Q: How does a small protein grip a site that mixes greasy side chains with charges of both signs? The target is a SnoaL-like domain-containing protein from Actinomycetes, and the binder has 73 residues.

Target: MDTWLVRLASAREPGVMATWWITLTAVLSTLLGPGDTHAACRTLGALDVRRAEAFAGATSAPLRKVYVDERAAEPDRALVRDYRGRGMRLVGMSMVRTSCEAAAERPGRVRLQVVETLGPTWAVDRTGQATALPKDRPTRRVVTLVEVRDGWRVARVR

Starting binder: MSRRDRDVKRIIRALRRRFEIDEEELRRIEREALEWLRRNPDASARDYFRGPDPDVFVAYALIAHLVFRDLDD

Modelled complex:
């Protein structure tokens, strides 16, 4: 895709011209970029970090910044509650994505098609004993993000 | 076959489809769940998979997380 970037980098004064071309290239790549580099995919990654904090701390408070409302958050809130009630928490949780593409987009709403796995994750009890979760297989999902007053939130996962 | 037995089989199929778990272990979990349900006639399949056994609880928590997100349309 980015053959255009290579041509621009041939300027005579690499310090100034290279900086200018890199800046212009970055703007153009954002406008013309492939689906895997879409800004909403990076936003989803940031929300995944917040989600992982809820499970690592065995507390649902971070989920208020992940989901658009209580209904959307409830499956995760229930899981966090179950782990907390048993004195357990999940550590190392990450969502690994092999693809992430915008399938539909409009102001304040993006639908993403993803292929994702839960990365290596451990359940840790009160004594500090850790049990590895089974290895996850890749799963295709559709994630809808909506913009709210202070950022983006997950509205739906299918 | 009862509704509860069908629910156990559905959960086992979801585990097999989603995770790399040995078939022997899946069959053991299925047998234990069905035997437990016989001893607990008022219980649901969900009650077994939310039980105190850490391996079953861990698998159930993953199923509940993933299945509910798959089933919510």
């Amino acid at each position: 895709m980015d053959t255009w970037l290579v041509r621009l980098a041939s300027a005579r004064e690499p310090g100034v011209m290279a900086t200018w071309w890199i800046t212009l290239t970055a703007v153009l790549s954002t406008l013309l970029g492939p689906g895997d580099t879409h800004a909403a995919c990076r936003t989803l990654g940031a929300l995944d970090v917040r989600r992982a904090e809820a499970f690592a701390g065995a507390t649902s408070a971070p989920l208020r910044k992940v989901y658009v409302d209580e209904r959307a958050a409830e499956p995760d809130r229930a899981l966090v509650r179950d782990y907390r009630g048993r004195g357990m928490r999940l550590v190392g949780m990450s969502m690994v994505r092999t693809s992430c593409e915008a399938a539909a987009e409009r102001p304040g709403r993006v639908r993403l098609q993803v292929v994702e796995t839960l990365g290596p994750t451990w359940a840790v009890d009160r004594t500090g004993q850790a049990t590895a979760l089974p290895k996850d297989r890749p799963t295709r999902r559709v994630v809808t993000l909506v913009e709210v007053r202070d950022g983006w939130r997950v509205a739906r996962v299918r | 076959m009862s509704r509860r037995d069908r629910d156990v089989k559905r959960i086992i199929r979801a585990l097999r489809r989603r995770f790399e778990i040995d078939e022997e272990e899946l069959r053991r979990i299925e047998r234990e769940a069905l035997e437990w349900l016989r001893r607990n006639p008022d219980a649901s399949a969900r009650d077994y998979f939310r039980g105190p056994d850490p391996d079953v609880f861990v698998a159930y928590a993953l199923i509940a997380h993933l299945v509910f997100r798959d089933l919510d349309d």

A: It has to cover nonpolar surface without stranding charges away from water. At the start, binder residues 18 to 21 follow the target's P134 to R137 loop, while F57 and A61 in the binder's fourth helix meet target Y83. All structures and binding effects here are model predictions, not experimental findings.

Q: Is the first step, G51Q with D72M, likely to make the binder stickier?

A: No, likely about the same. Loop residue G51 has a backbone hydrogen bond to target R86, which glutamine only grazes in a shifted pose. Position 72 has no steady partner either way. The parent, meaning the best design so far, stays.

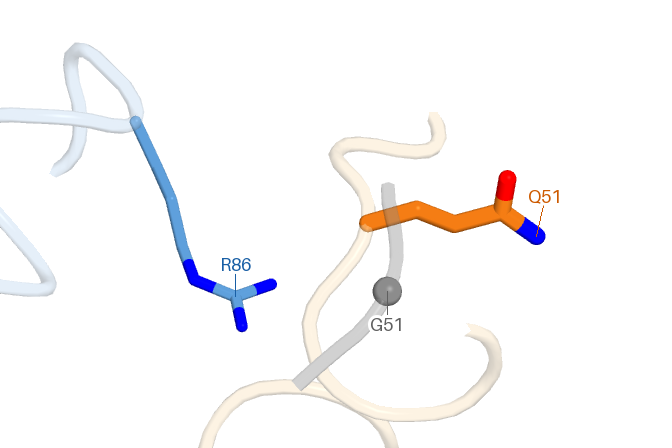
G51Q near target R86, with the old side chain gray, the new one orange and target residues blue. Throughout, dashed lines are the polar contacts of just the one model drawn; the text goes by what most predictions agree on, which may be fewer bonds.

Q: Tighter or looser binding after I21D with L66Q?

A: Looser, as predicted, and with no reliable pose. In the parent's loops, I21 rests against target P134 and L66 brushes target R141. Losing nonpolar cover may hurt, but neither mutation can be singled out, and neither is kept.

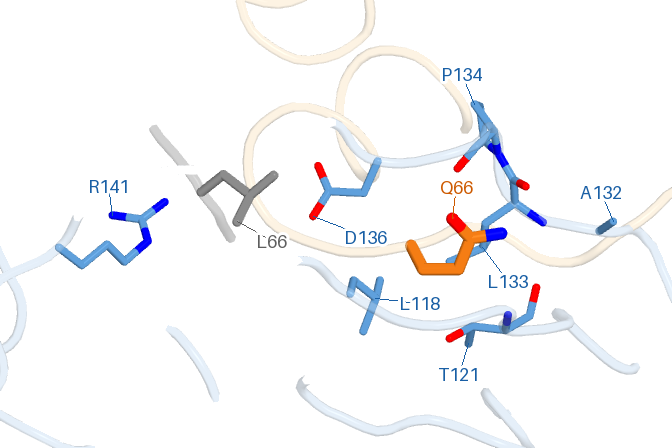
L66Q laid onto the parent's pose, near target L118, L133 and R141.

Q: Does L62S with R69Q leave binding unchanged?

A: No, predicted binding goes up. Loop residue L62 leans on target L133, which serine hardly reaches, and position 69 has no steady contact before or after. The pose shifts: binder E20 gains a salt bridge to target K135, and binder V58 and A59 meet target T131 and P134. That reseating may explain the gain. This becomes the parent.

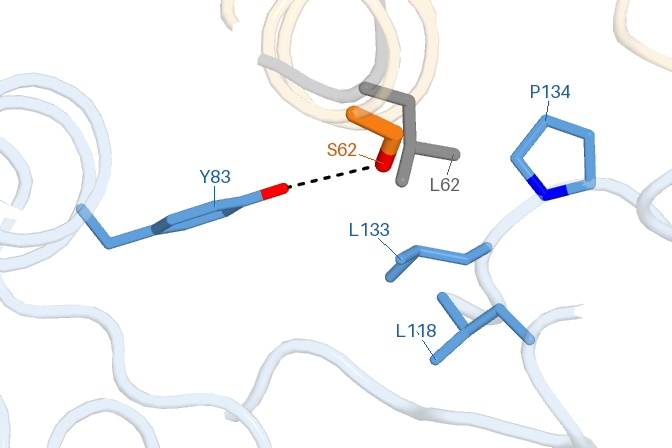
L62S near target Y83, L118, L133 and P134.

Q: Does F57E with S62Y raise, lower or preserve binding?

A: It is predicted to lower it. Tyrosine hydrogen-bonds to target R51 and reaches nonpolar residues including F55, L90 and L118. But glutamate gives up F57's hold on target D82, Y83, R86 and M88, the pose moves, and the E20 salt bridge breaks. Losing the ring may outweigh the additions. The parent stays.

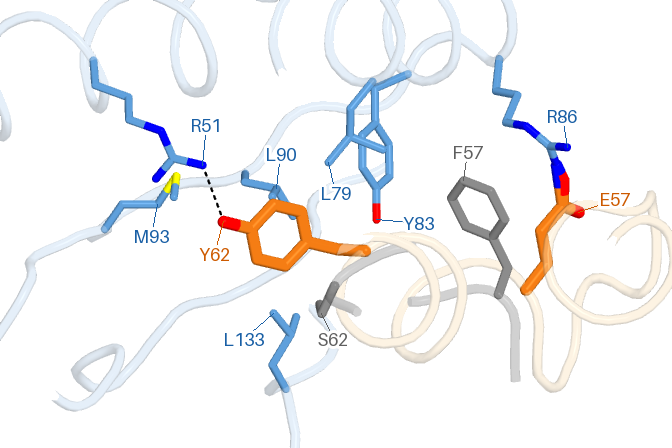
S62Y and F57E among target R51, Y83, R86 and L90.

Q: Will the target be bound less tightly after A61F?

A: Yes, less tightly in the model. Alanine touches target Y83, and phenylalanine adds F55, L79, L90 and L133. However, the binder's E20 and A59 lose their links to target K135 and P134, so fitting the ring here seems to cost grip elsewhere. It is dropped.

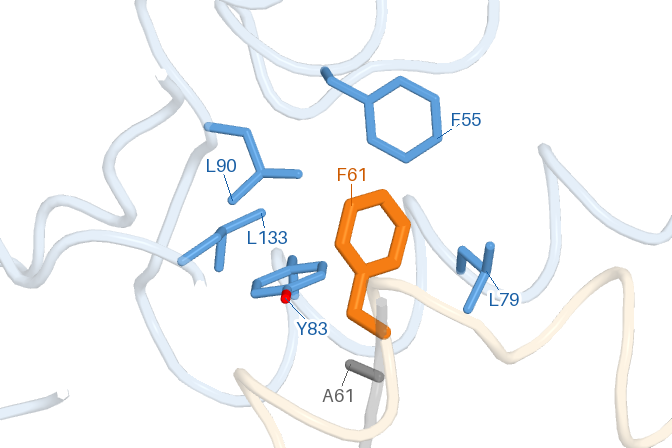
A61F among target F55, L79, Y83, L90 and L133.

Q: F57V would impair recognition of the target. True?

A: True, according to the prediction. Valine keeps none of the ring's steady contacts, and a new backbone hydrogen bond between binder S62 and target Y83 does not compensate. Being nonpolar is apparently insufficient without reach. F57 stays.

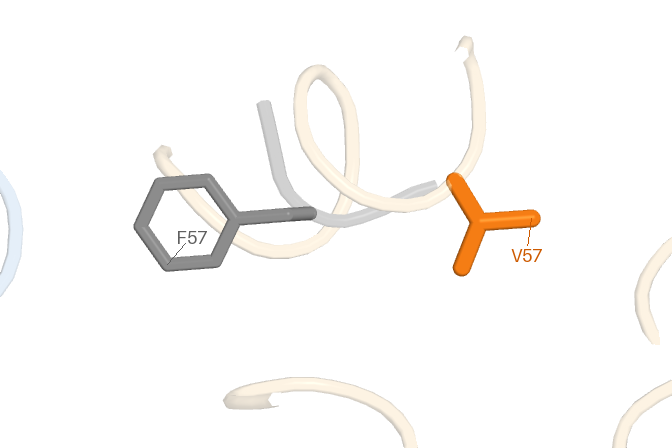
F57V with the old binder laid onto the new pose, where no target residue is close enough to draw.

Q: Is E20Y with P52Y likely to make the binder stickier?

A: No, likely less sticky, and its placement is uncertain. E20 lies along target K135 and R137, bonding to K135 through both backbone and charge, while loop residue P52 skims target R86. Tyrosine cannot form the salt bridge, though either mutation could be responsible. Both are discarded.

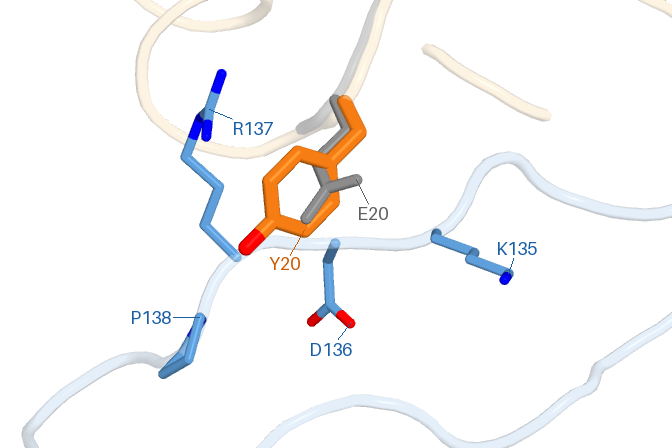
E20Y beside target K135, D136, R137 and P138.

Q: Tighter or looser after E20D with F57M?

A: Much looser in the prediction, with no trustworthy pose. Aspartate keeps the charge but has less reach toward target K135, and methionine replaces the flat ring against target Y83 with a flexible chain. Their effects cannot be separated. The parent stays.

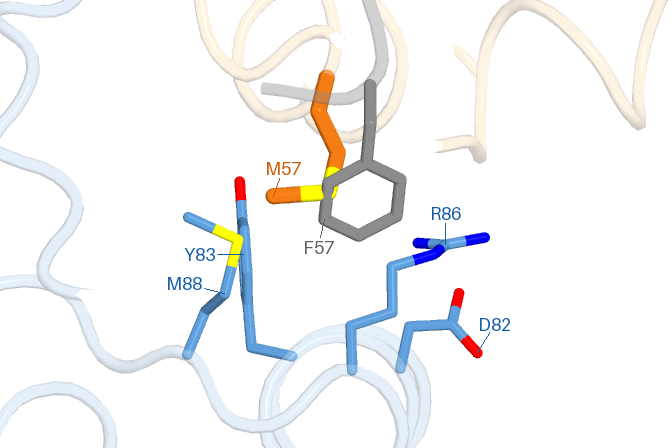
F57M near target D82, Y83, R86 and M88.

Q: Does R18Y leave binding unchanged?

A: No, computed binding goes up. In the binder's first helix, R18 forms a salt bridge with target D136 but sits near the like charge of target R141. Tyrosine loses both and keeps the backbone hydrogen bond to target R137, so relief of repulsion may outweigh the lost bridge. Binder P54 also gains target T131, while I21 leaves target P134. R18Y is carried forward.

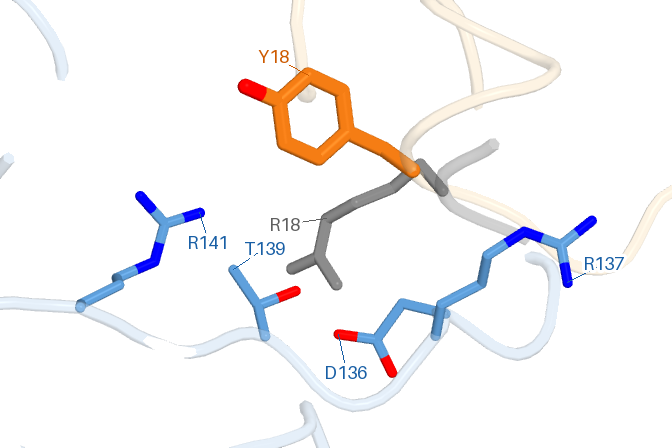
R18Y near target D136, R137, T139 and R141.

Q: On this parent, does A61F raise, lower or preserve binding?

A: It lowers predicted binding. The ring only grazes target Y83, where alanine sat snugly. The pose shifts, and binder P54, F57 and A59 lose target T131, M88 and P134, respectively. The bulk seems to unsettle the helix's fit, and A61 stays.

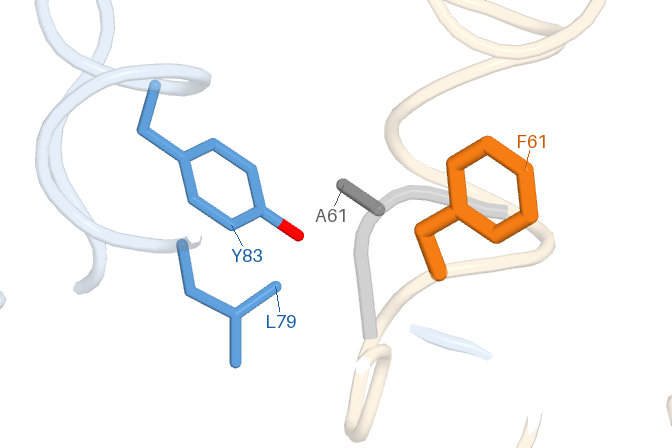
A61F near target L79 and Y83.

Q: Will the target be bound less tightly after I63P with L66F?

A: No, it is expected to be bound far more tightly. Neither loop position has a steady contact in the parent. Now P63 nestles among target F55, L90, M93, L118 and L133, with a backbone hydrogen bond to R51, and F66 covers target P75, D76 and L79. Binder A61 and A64 also gain contacts, although the E20 salt bridge goes. Burying this much nonpolar surface plausibly explains the gain, and the pair joins the parent.

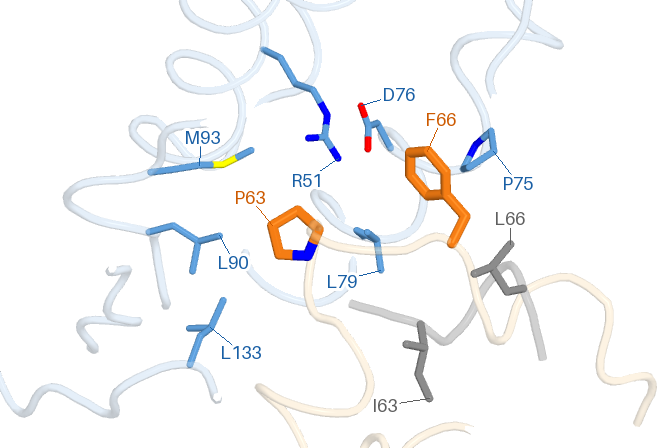
I63P and L66F near target R51, P75, L79 and L90, with the old binder laid onto the new pose.

Q: P63Q with H65L would impair recognition. True?

A: True, and severely so in the model. Polar glutamine abandons proline's nonpolar pocket. Next along the loop, H65 hydrogen-bonds to target D136, T139 and R141, which leucine cannot do with its side chain; it meets target F55 and L79 instead as the pose shifts. Either loss could be costly. The parent stays.

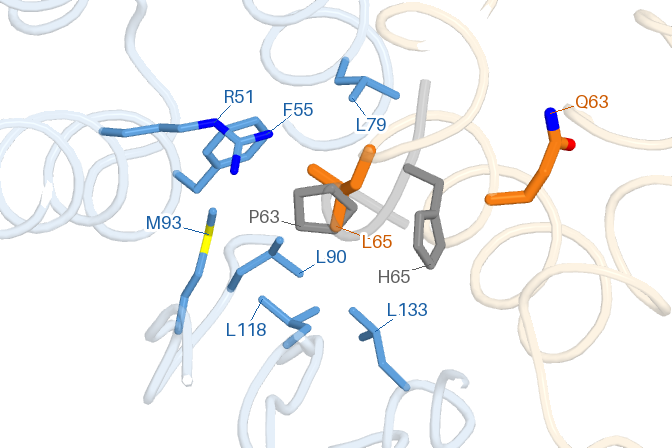
H65L and P63Q near target R51, F55, L79 and L90.

Q: Is Y60A with A61F likely to make the binder stickier?

A: Yes, likely stickier. Position 60 has no steady target contact either way. F61 keeps the backbone hydrogen bond to target Y83 and lies against L79, D82 and Y83, while binder A64 gains a backbone bond to target R141. Since A61F alone fared worse on earlier parents, the ring may need Y60A, the remodelled loop, or both. Both mutations are kept.

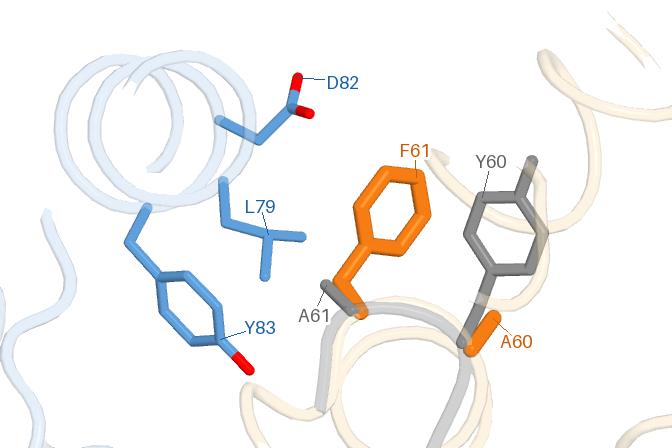
A61F and Y60A near target L79, D82 and Y83.

Q: Tighter or looser after D53P?

A: Far looser, by prediction. D53, just before the fourth helix, only brushes target R86. Proline has no steady contact, and binder I21 loses target P134. These small changes hardly explain the drop, though proline may constrain the backbone unfavorably. D53 stays.

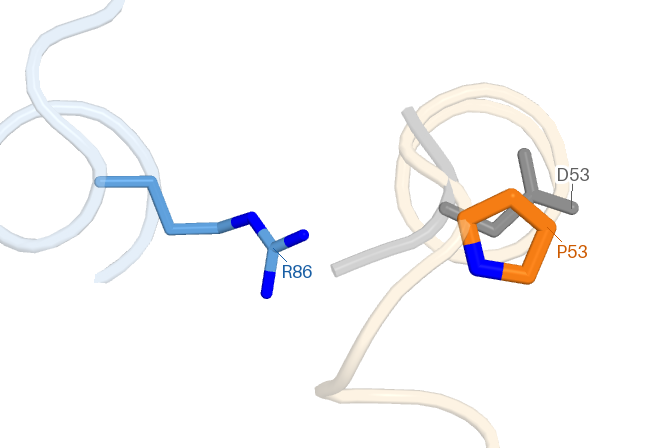
D53P near target R86.

Q: Does V58W with Q69I leave binding unchanged?

A: No, modelled binding falls sharply. V58 fits against target T131 and L133, and tryptophan adds Y83, M88, A123 and P134. Yet binder I21, P54 and F57 lose contacts, which suggests crowding. Isoleucine also drops Q69's faint touch on target P75, so the cause is not isolated. Neither is kept.

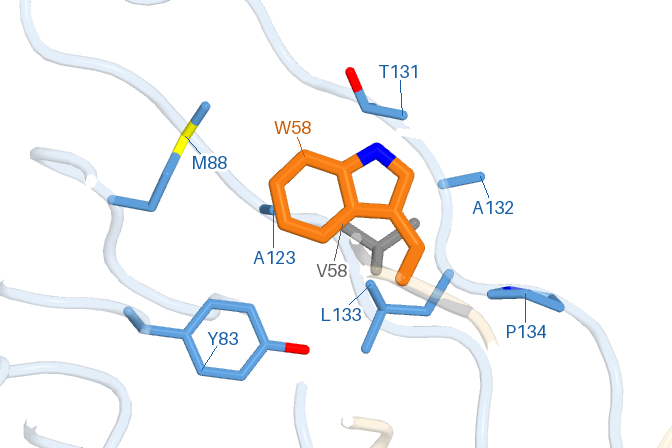
V58W among target Y83, M88, T131, L133 and P134.

Q: Does F57L raise, lower or preserve binding?

A: It lowers predicted binding greatly. Leucine retains target R86 but loses D82, Y83 and M88. As with valine, a smaller nonpolar group seems unable to replace the broad ring. F57 stays.

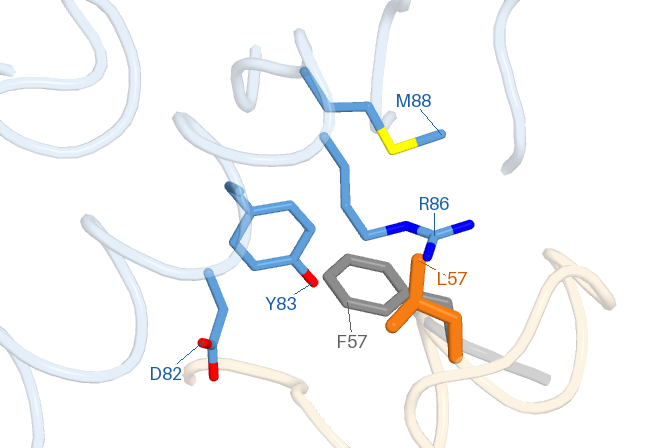
F57L near target D82, Y83, R86 and M88.

Q: Which design comes out best?

A: The one carrying R18Y, Y60A, A61F, L62S, I63P, L66F and R69Q. It has a confidently modelled interface and is predicted to bind far better than the start.

Final binder: MSRRDRDVKRIIRALRRYFEIDEEELRRIEREALEWLRRNPDASARDYFRGPDPDVFVAAFSPAHFVFQDLDD

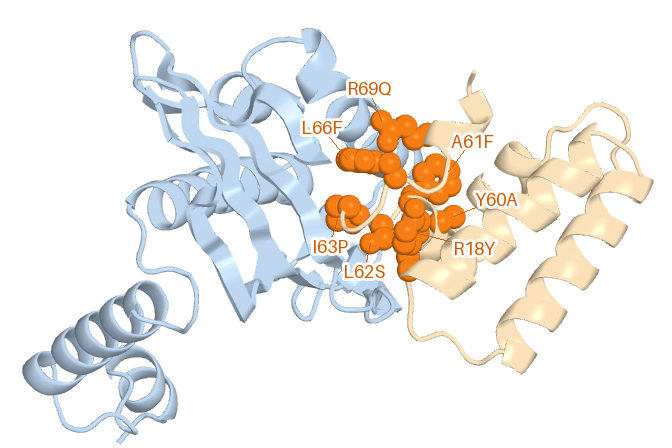
The final complex, with the target pale blue, the binder pale orange and side chains that differ from the start as orange spheres.

Q: What does this target want from a binder?

A: The predictions favor phenylalanine at binder 57 against target Y83 and M88, proline at 63 in the pocket around target F55 and L90, and phenylalanine at 66 over target P75 and L79. Phenylalanine at 61 helps only in suitable surroundings. Along the target's P134 to R141 stretch, they favor backbone hydrogen bonds from binder residues 16 to 20 and neutral tyrosine at 18. Evidence from paired mutations also supports keeping E20, nonpolar I21, compact V58 and hydrogen-bonding H65. They disfavor shrinking F57, putting proline at 53, and adding bulk that wins local contacts while dislodging others.